Engineer: The target is a gammaproteobacterial ribonuclease P protein component: MSAQTYGKTLRLLSPGDFKQVFDKATFRAPHQHFMLLACSNGLEHPRLGLVISKKNVRHAVNRNRIKRQVREYFRLHQQELPAIDCIFLARRGLDQVDSPTLVKQLQAQFKRLSKKALRDNP

The starting antibody Fv, with its heavy chain (HC) and light chain (LC) numbered sequentially, is: VH: QVQLQQSGAELMNPGASVKISCKSTGYNITDYFIEWVKQRPGHGLEWMGEIKEIYGWLNHNEKFKGKAIFTADASSNTAYMELSSLTSEDSAVYYCARRHTPGGILFEYWGQGTLVTVSA VL: DVLMTQTPLSLPVSLGDQASISCRSSQTLLHTNGENFFEWYLQKPGQSPKLLIYKGSTRYSGVPDRVSGSGSGTDFTLKISRVEAEDLGVYYCFQGLHWGHTFGGGTKLEIK

Here is the predicted structure of the unmutated complex.
Amino acid sequence: MSAQTYGKTLRLLSPGDFKQVFDKATFRAPHQHFMLLACSNGLEHPRLGLVISKKNVRHAVNRNRIKRQVREYFRLHQQELPAIDCIFLARRGLDQVDSPTLVKQLQAQFKRLSKKALRDNP
Amino acid sequence: QVQLQQSGAELMNPGASVKISCKSTGYNITDYFIEWVKQRPGHGLEWMGEIKEIYGWLNHNEKFKGKAIFTADASSNTAYMELSSLTSEDSAVYYCARRHTPGGILFEYWGQGTLVTVSA
Amino acid sequence: DVLMTQTPLSLPVSLGDQASISCRSSQTLLHTNGENFFEWYLQKPGQSPKLLIYKGSTRYSGVPDRVSGSGSGTDFTLKISRVEAEDLGVYYCFQGLHWGHTFGGGTKLEIK
């Protein structure tokens, strides 16, 4: 995916997974249109969860488009991330960001998140 | 000295809608997980769902999707649950509760309950 | 949905007795972080529920030492070493790990 699969093992699946990150979000990377929250997970790979509410992205077609874009970015770049559980939180205006711009923003914010995680956890 | 004060008892007609309020004193209610719980007379507790408004988090018991809508408002420091298409099975006491675990320490507060009675 | 099965449904006791209440979950409640997303609540007559135990075994503030929780994963137990009048009421277990959080059906602790 070339050989990079996005399966259940790379997802935050349960409310407990999300609440763990919310409670212990040691690493944060805010942006105008979204936020990344993360904590170390004790696994051998990163995981991703998405919170894209109707409050912030009104139409389902846009919520689904953004979910696909963020998951695709994560799938392709998972090898560049430390072992963290990460939540992508949508903010207002995210549905108006075009795909090339969102990819650039994801790259910048995931790099910031990774630097913070590596600094605090060798 | 955190308190959750719920709105008063409601007597409702079948098919109507009701909106129950849960007002927080002390802390900003939108920053917390607010739980909603149903208890019919002579029955146990039934979890309905939860909201953490600041993160846009919603988690519903599937039974109550389409029946209950959860919201919260920072300016009034109040959480709300709206029940629609009321039937006699919606006659119950409804509780709101605050849950928060900063640094792994749980803080737990419950409202006093709101009785909803749906007439036959 | 996760099924939470409490036993017994009713537990008549004399004051001073030891009491034991069980709750079984249809799915594990042990998170990969090592914590159980499991709680015990007490509801006294005419009152809102009150938290007693969280994470399976941690006592909430103000809960006396005679009340303890144990277990992990799918099987959890609440014990009261010496029942007092303030312990009477209905005990509920609760899981908060999986979507559609669930309470157990309740166990009524009452005087014989």
């Amino acid at each position: 995916m070339s050989a990079q699969t996005y399966g259940k093992t790379l997802r935050l699946l349960s409310p407990g997974d999300f609440k763990q990150v919310f409670d212990k979000a040691t690493f944060r990377a805010p942006h105008q249109h979204f936020m990344l929250l993360a904590c170390s997970n004790g696994l051998e790979h990163p995981r991703l969860g998405l919170v894209i509410s109707k409050k912030n992205v009104r139409h389902a077609v846009n919520r689904n488009r953004i979910k696909r874009q963020v998951r695709e970015y994560f799938r392709l770049h998972q090898q560049e991330l430390p072992a963290i559980d990460c939540i992508f939180l949508a903010r207002r205006g995210l549905d108006q960001v075009d795909s090339p711009t969102l990819v650039k923003q994801l790259q910048a914010q995931f790099k910031r998140l990774s630097k913070k995680a590596l600094r605090d956890n060798p | 000295q955190v308190q959750l004060q719920q709105s008063g008892a409601e007597l409702m007609n079948p098919g109507a809608s009701v909106k129950i309020s849960c007002k927080s004193t002390g802390y900003n209610i939108t920053d917390y997980f607010i739980e909603w719980v149903k208890q019919r007379p002579g029955h146990g507790l039934e979890w309905m769902g939860e909201i953490k408004e600041i993160y846009g988090w919603l988690n519903h018991n599937e039974k109550f999707k389409g029946k209950a809508i959860f919201t919260a408002d920072a300016s009034s420091n109040t959480a709300y649950m709206e029940l629609s298409s009321l039937t006699s099975e919606d006659s119950a006491v409804y509780y709101c509760a605050r849950r928060h675990t900063p640094g792994g320490i749980l803080f737990e507060y419950w409202g006093q309950g709101t009785l909803v009675t749906v007439s036959a | 949905d996760v099924l939470m099965t409490q036993t017994p449904l009713s537990l008549p006791v004399s004051l001073g007795d030891q009491a034991s209440i069980s709750c079984r979950s249809s799915q594990t409640l042990l998170h990969t972080n090592g914590e159980n997303f499991f709680e015990w609540y007490l509801q006294k007559p005419g009152q809102s529920p009150k938290l007693l135990i969280y994470k399976g075994s941690t006592r909430y503030s103000g809960v006396p030492d005679r009340v303890s929780g144990s277990g992990s994963g799918t099987d959890f137990t609440l014990k009261i070493s010496r029942v007092e009048a303030e312990d009477l009421g209905v005990y509920y277990c609760f899981q908060g790990l999986h979507w559609g959080h669930t309470f157990g059906g309740g166990t009524k602790l009452e005087i014989k």

How does it sit?

Analyst: All structures and binding outcomes here are computed, with no measurements behind them. The Fv covers the target's helix from Pro15 to Lys24 and nearby strands and loops. HC Tyr55 and Trp57 lie against hydrophobic residues around target Phe22, while HC Glu50 and Glu53 pair with target Lys19 and Lys55, respectively. The LC loops gather around the helix's beginning.

Engineer: LC Gly96, in CDR-L3, just grazes target Gly16. True or false: with Gly96 to Phe, the binder no longer binds as well.

Analyst: False; it is predicted to bind better, so Phe96 is carried forward. The ring brushes target Pro15, Gly16 and Lys19, and HC Glu53 gains a backbone hydrogen bond with target Lys55. Phe may fill spare room and steady the loops.

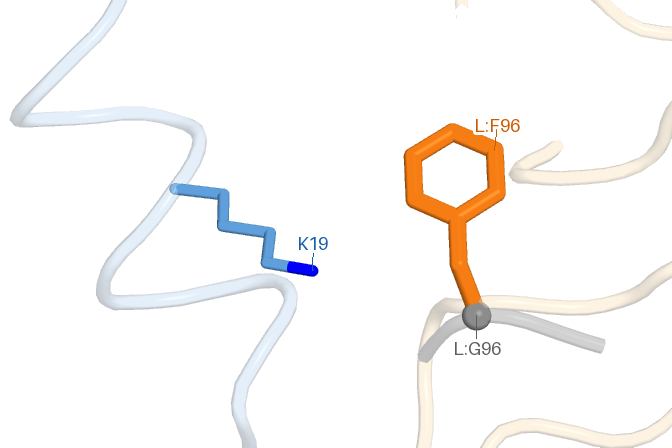
LC Gly96 to Phe beside target Lys19, with the old side chain gray, the new orange and target residues blue. Only one of the repeated predictions is pictured each time, with dashes for its possible hydrogen bonds; the discussion ignores those that don't recur across predictions.

Engineer: Would LC Phe96 to His, changing that lightly touching ring, be a step backward?

Analyst: Yes, predicted binding worsens. His no longer reaches target Lys19, and HC Trp57 loses target Pro15, although HC Arg99 gains a salt bridge with target Asp23. A smaller, polar ring probably fills the space less well.

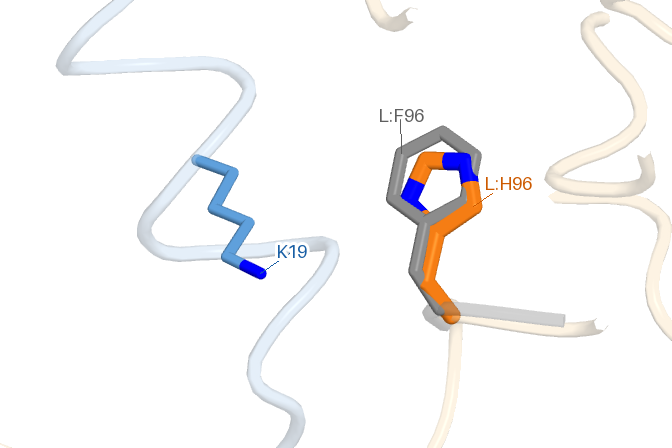
LC Phe96 to His, with target Lys19.

Engineer: Nearby, LC His98 has only marginal contact with target Pro15. Is the binder improved by His98 to Arg?

Analyst: It appears not; predicted binding is far worse. Arg skims Pro15 too, so the contacts don't explain it. Added positive charge may be unwelcome against this basic protein.

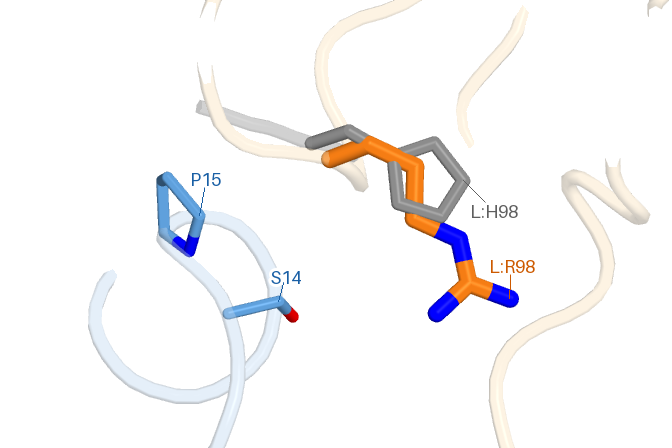
LC His98 to Arg, with target Ser14 and Pro15.

Engineer: HC Tyr55, in CDR-H2, rests on target Phe22, Leu37 and Leu89. Does the Tyr55 to Trp candidate outperform the best design so far?

Analyst: No, it underperforms in the predictions. Trp meets the same residues, so its extra bulk finds no new partner and may fit the patch less comfortably.

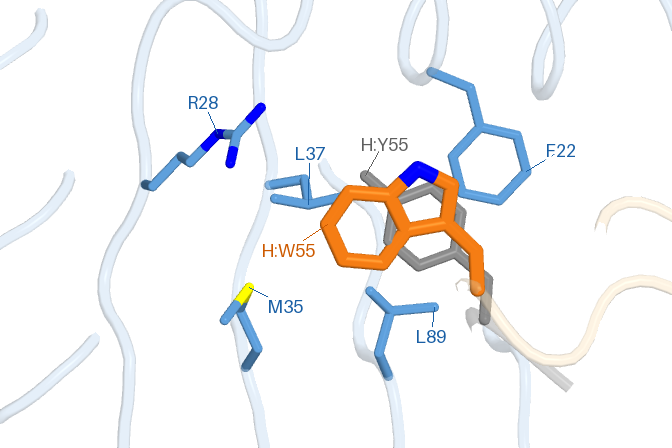
HC Tyr55 to Trp, with target Phe22, Arg28, Met35, Leu37 and Leu89.

Engineer: LC Phe37, in CDR-L1, lies against target Gly16. True or false: Phe37 to Gln weakens binding.

Analyst: True, it is predicted to bind less well. Gln still meets Gly16, and HC Glu35 gains a salt bridge with target Lys19. A flat ring likely covers glycine's exposed backbone better than a flexible amide does.

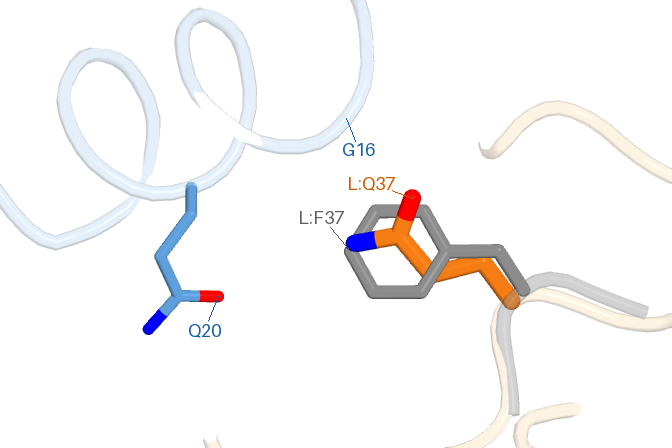
LC Phe37 to Gln, with target Gly16 and Gln20.

Engineer: HC Glu50, in CDR-H2, forms a salt bridge with target Lys19. Would Glu50 to Leu be a setback?

Analyst: Yes, a large one in the predictions, which no longer place the binder reliably. Leu cannot balance the lysine's charge, suggesting that this pairing anchors the interface.

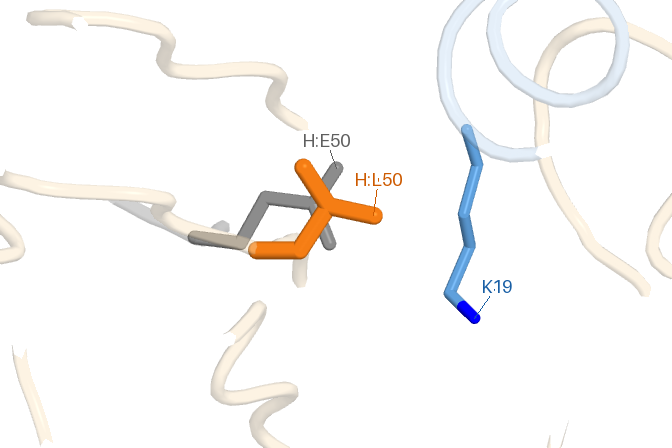
HC Glu50 to Leu, with target Lys19.

Engineer: HC Gly56, in the same loop, lightly touches target Val51 and Ser53. Does Gly56 to Val improve the binder?

Analyst: It appears not; modelled binding worsens. Val presses against target Ser53 and Lys55, and HC Glu35 pairs with target Lys19, but HC Glu53 loses its backbone hydrogen bond with Lys55. A branched side chain may crowd this turn.

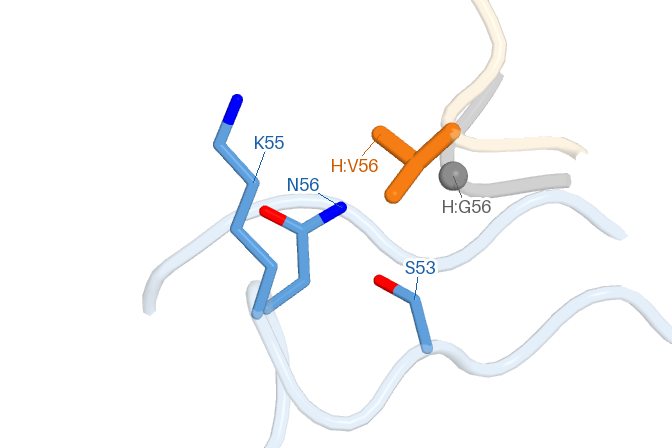
HC Gly56 to Val, with target Ser53, Lys55 and Asn56.

Engineer: Does HC Gly56 to Ile, at that same glancing contact, outperform the best design so far?

Analyst: No, it is predicted to fall far short. Ile also meets target Ser53 and Lys55 and costs the same hydrogen bond. The larger residue does more harm, which suggests the turn needs glycine's small size or backbone freedom.

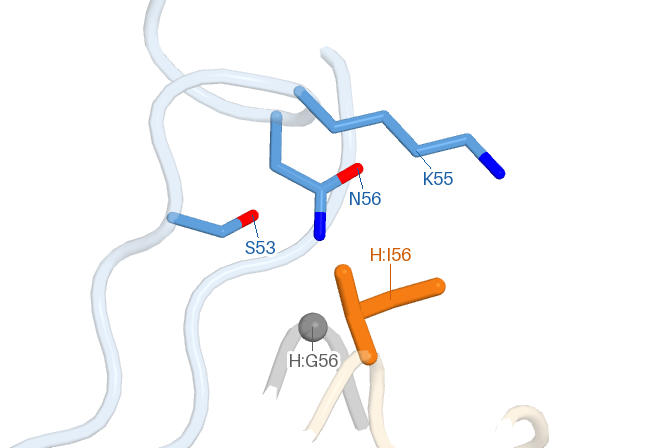
HC Gly56 to Ile, with target Ser53, Lys55 and Asn56.

Engineer: LC Phe96 brushes target Pro15, Gly16 and Lys19. True or false: with Phe96 to Tyr, the binder falls behind.

Analyst: True, predicted binding is weaker, though the contacts are unchanged. Taken with the His result, this suggests the site prefers a ring without polar groups.

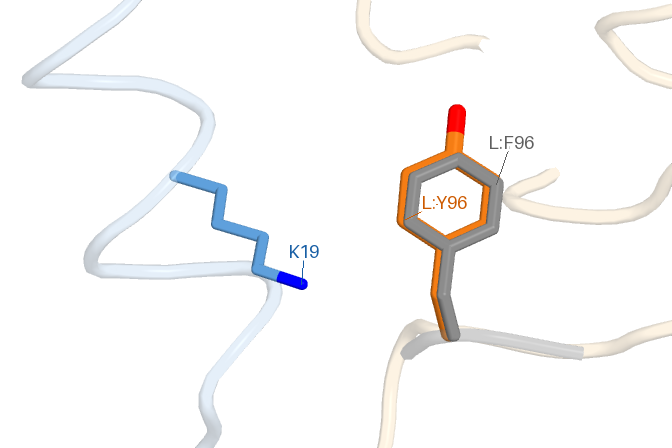
LC Phe96 to Tyr, with target Lys19.

Engineer: HC Thr101, in CDR-H3, sits against target Asp23. Would Thr101 to Tyr be a step backward?

Analyst: No, a predicted step forward, and Tyr101 joins Phe96 in the best design so far. Tyr also rests on Asp23, so the contacts leave the gain unexplained.

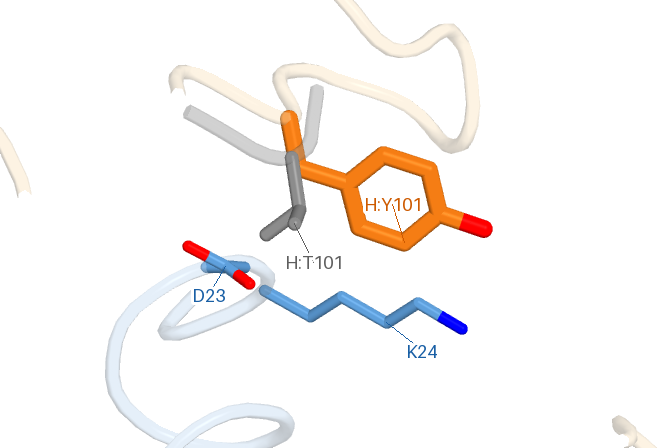
HC Thr101 to Tyr, with target Asp23 and Lys24.

Engineer: LC Glu35, in CDR-L1, makes a salt bridge with target Lys24. Is the binder improved by Glu35 to Met?

Analyst: It appears not; predicted binding is about the same, and Glu stays. Met has no lasting contact with the target. The lost bridge may contribute little because it lies at the edge, where water competes for both charges.

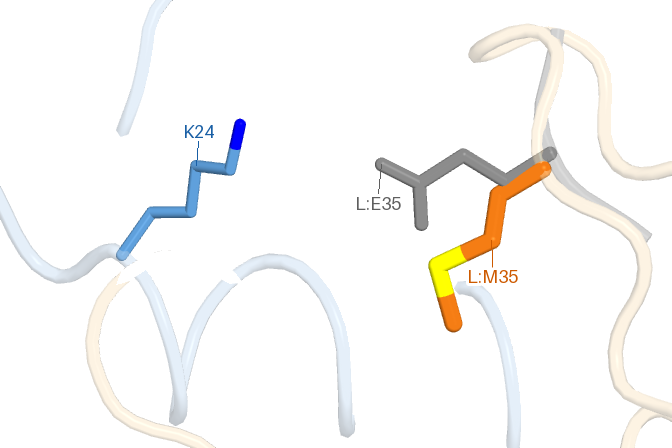
LC Glu35 to Met, with target Lys24.

Engineer: HC Phe33, in CDR-H1, leans on target Lys19 and Phe22. Does the Phe33 to Met candidate bind better than the best design so far?

Analyst: Yes, it outperforms in the predictions, and Met33 is kept. It touches the same residues, but a flexible nonpolar chain may settle between the lysine's stem and the target's ring more easily.

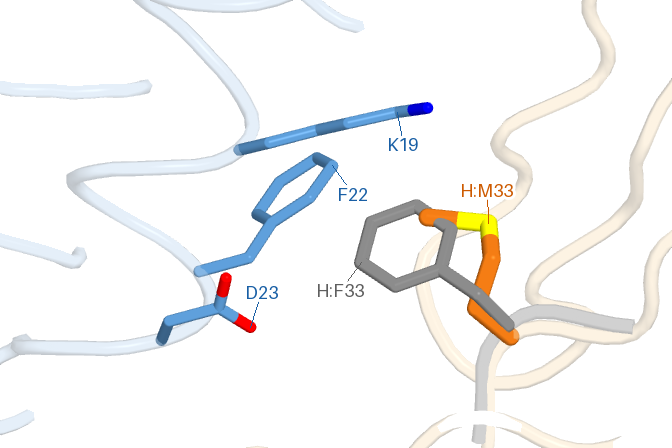
HC Phe33 to Met, with target Lys19, Phe22 and Asp23.

Engineer: HC Tyr101 rests on target Asp23. True or false: with Tyr101 to Phe, the binder loses ground.

Analyst: False; it is predicted to bind about as well, so Tyr stays. Phe keeps the contact, and the hydroxyl seems dispensable.

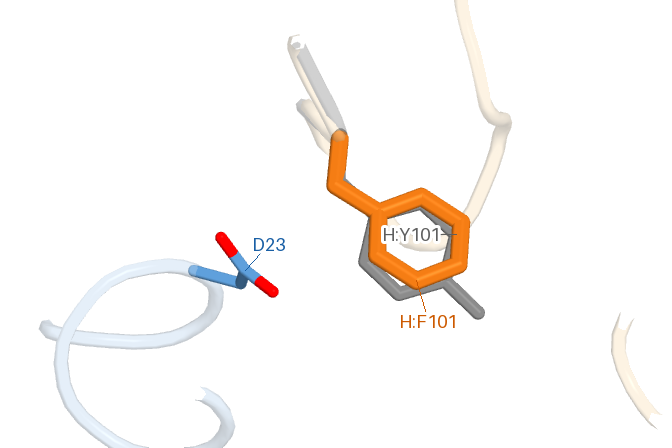
HC Tyr101 to Phe, with target Asp23.

Engineer: Would HC Tyr101 to Ser, removing the ring beside target Asp23, be a step backward?

Analyst: No, in the predictions it is more like standing still, and Tyr remains. Ser also touches Asp23. The ring therefore seems unnecessary here, and Tyr's earlier advantage over Thr cannot simply be credited to size.

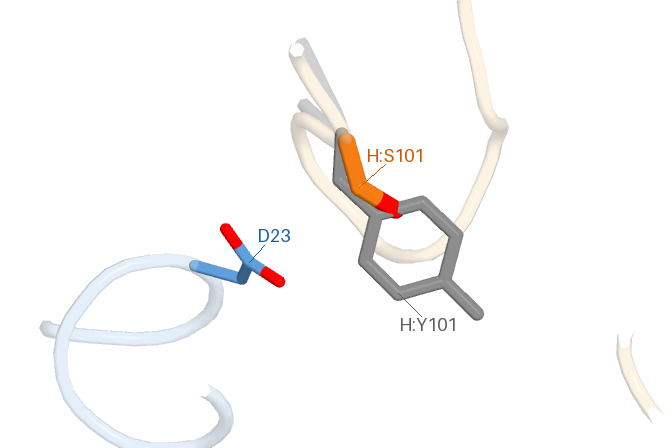
HC Tyr101 to Ser, with target Asp23.

Engineer: LC Leu97, in CDR-L3, hydrogen-bonds through its backbone to target Ser14 and Gly16. Is the binder improved by Leu97 to Trp?

Analyst: It appears not; predicted binding worsens sharply. Trp lies against target Ser14, Gly16 and Asp17, but those hydrogen bonds disappear. LC His31 also stops packing on target Gly16, while LC Phe37 gains target Gln20. The bulky ring probably pushes the loop off the helix's beginning.

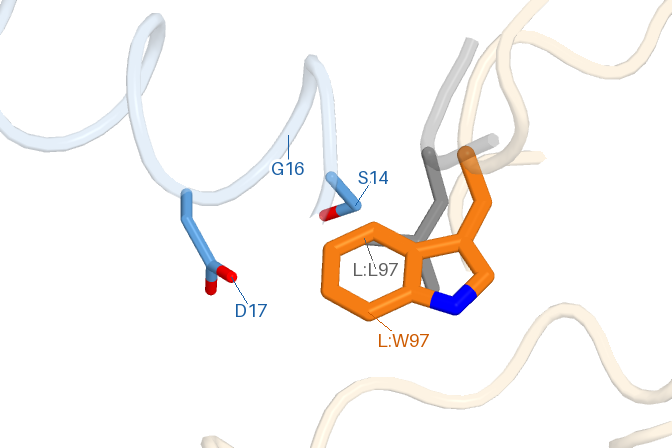
LC Leu97 to Trp, with target Ser14, Gly16 and Asp17.

Engineer: Which design comes out best overall?

Analyst: The one combining LC Gly96 to Phe, HC Thr101 to Tyr and HC Phe33 to Met. It has a confidently modelled interface and is predicted to bind far better than the start: VH: QVQLQQSGAELMNPGASVKISCKSTGYNITDYMIEWVKQRPGHGLEWMGEIKEIYGWLNHNEKFKGKAIFTADASSNTAYMELSSLTSEDSAVYYCARRHYPGGILFEYWGQGTLVTVSA VL: DVLMTQTPLSLPVSLGDQASISCRSSQTLLHTNGENFFEWYLQKPGQSPKLLIYKGSTRYSGVPDRVSGSGSGTDFTLKISRVEAEDLGVYYCFQFLHWGHTFGGGTKLEIK

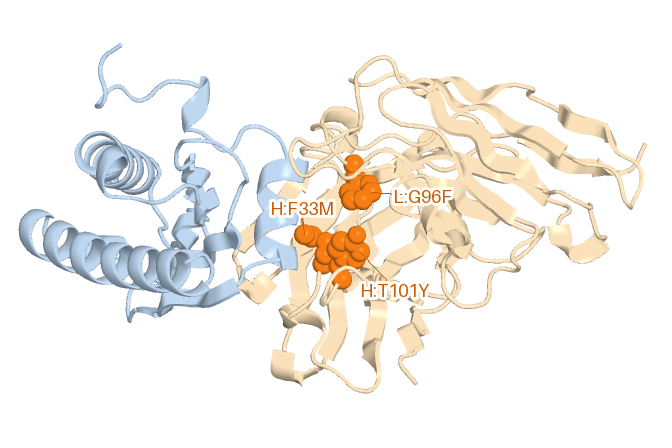
The whole final complex, with the target pale blue, the binder pale orange and side chains that differ from the start as orange spheres.

Engineer: What does this target want from a binder?

Analyst: The predictions favor an acidic partner for target Lys19 at HC Glu50, with flexible, nonpolar HC Met33 alongside. They favor HC Tyr55 on the Phe22 patch, where it also hydrogen-bonds to target Arg28 in the final model, and glycine at HC position 56. Around target Pro15 and Gly16, they favor the nonpolar rings of LC Phe37 and Phe96, and LC Leu97 with its backbone hydrogen bonds intact.

HC Glu53 and Trp57 and LC His31, Asn33, Trp99 and His101 also carry the modelled interface, though no replacement tests them. LC position 35 tolerates Met, and HC position 101 accepts Tyr, Phe or Ser.

The predictions argue against removing the charge at HC position 50, adding bulk at HC positions 55 and 56 or LC position 97, introducing polar groups at LC positions 37 and 96, and placing Arg at LC position 98.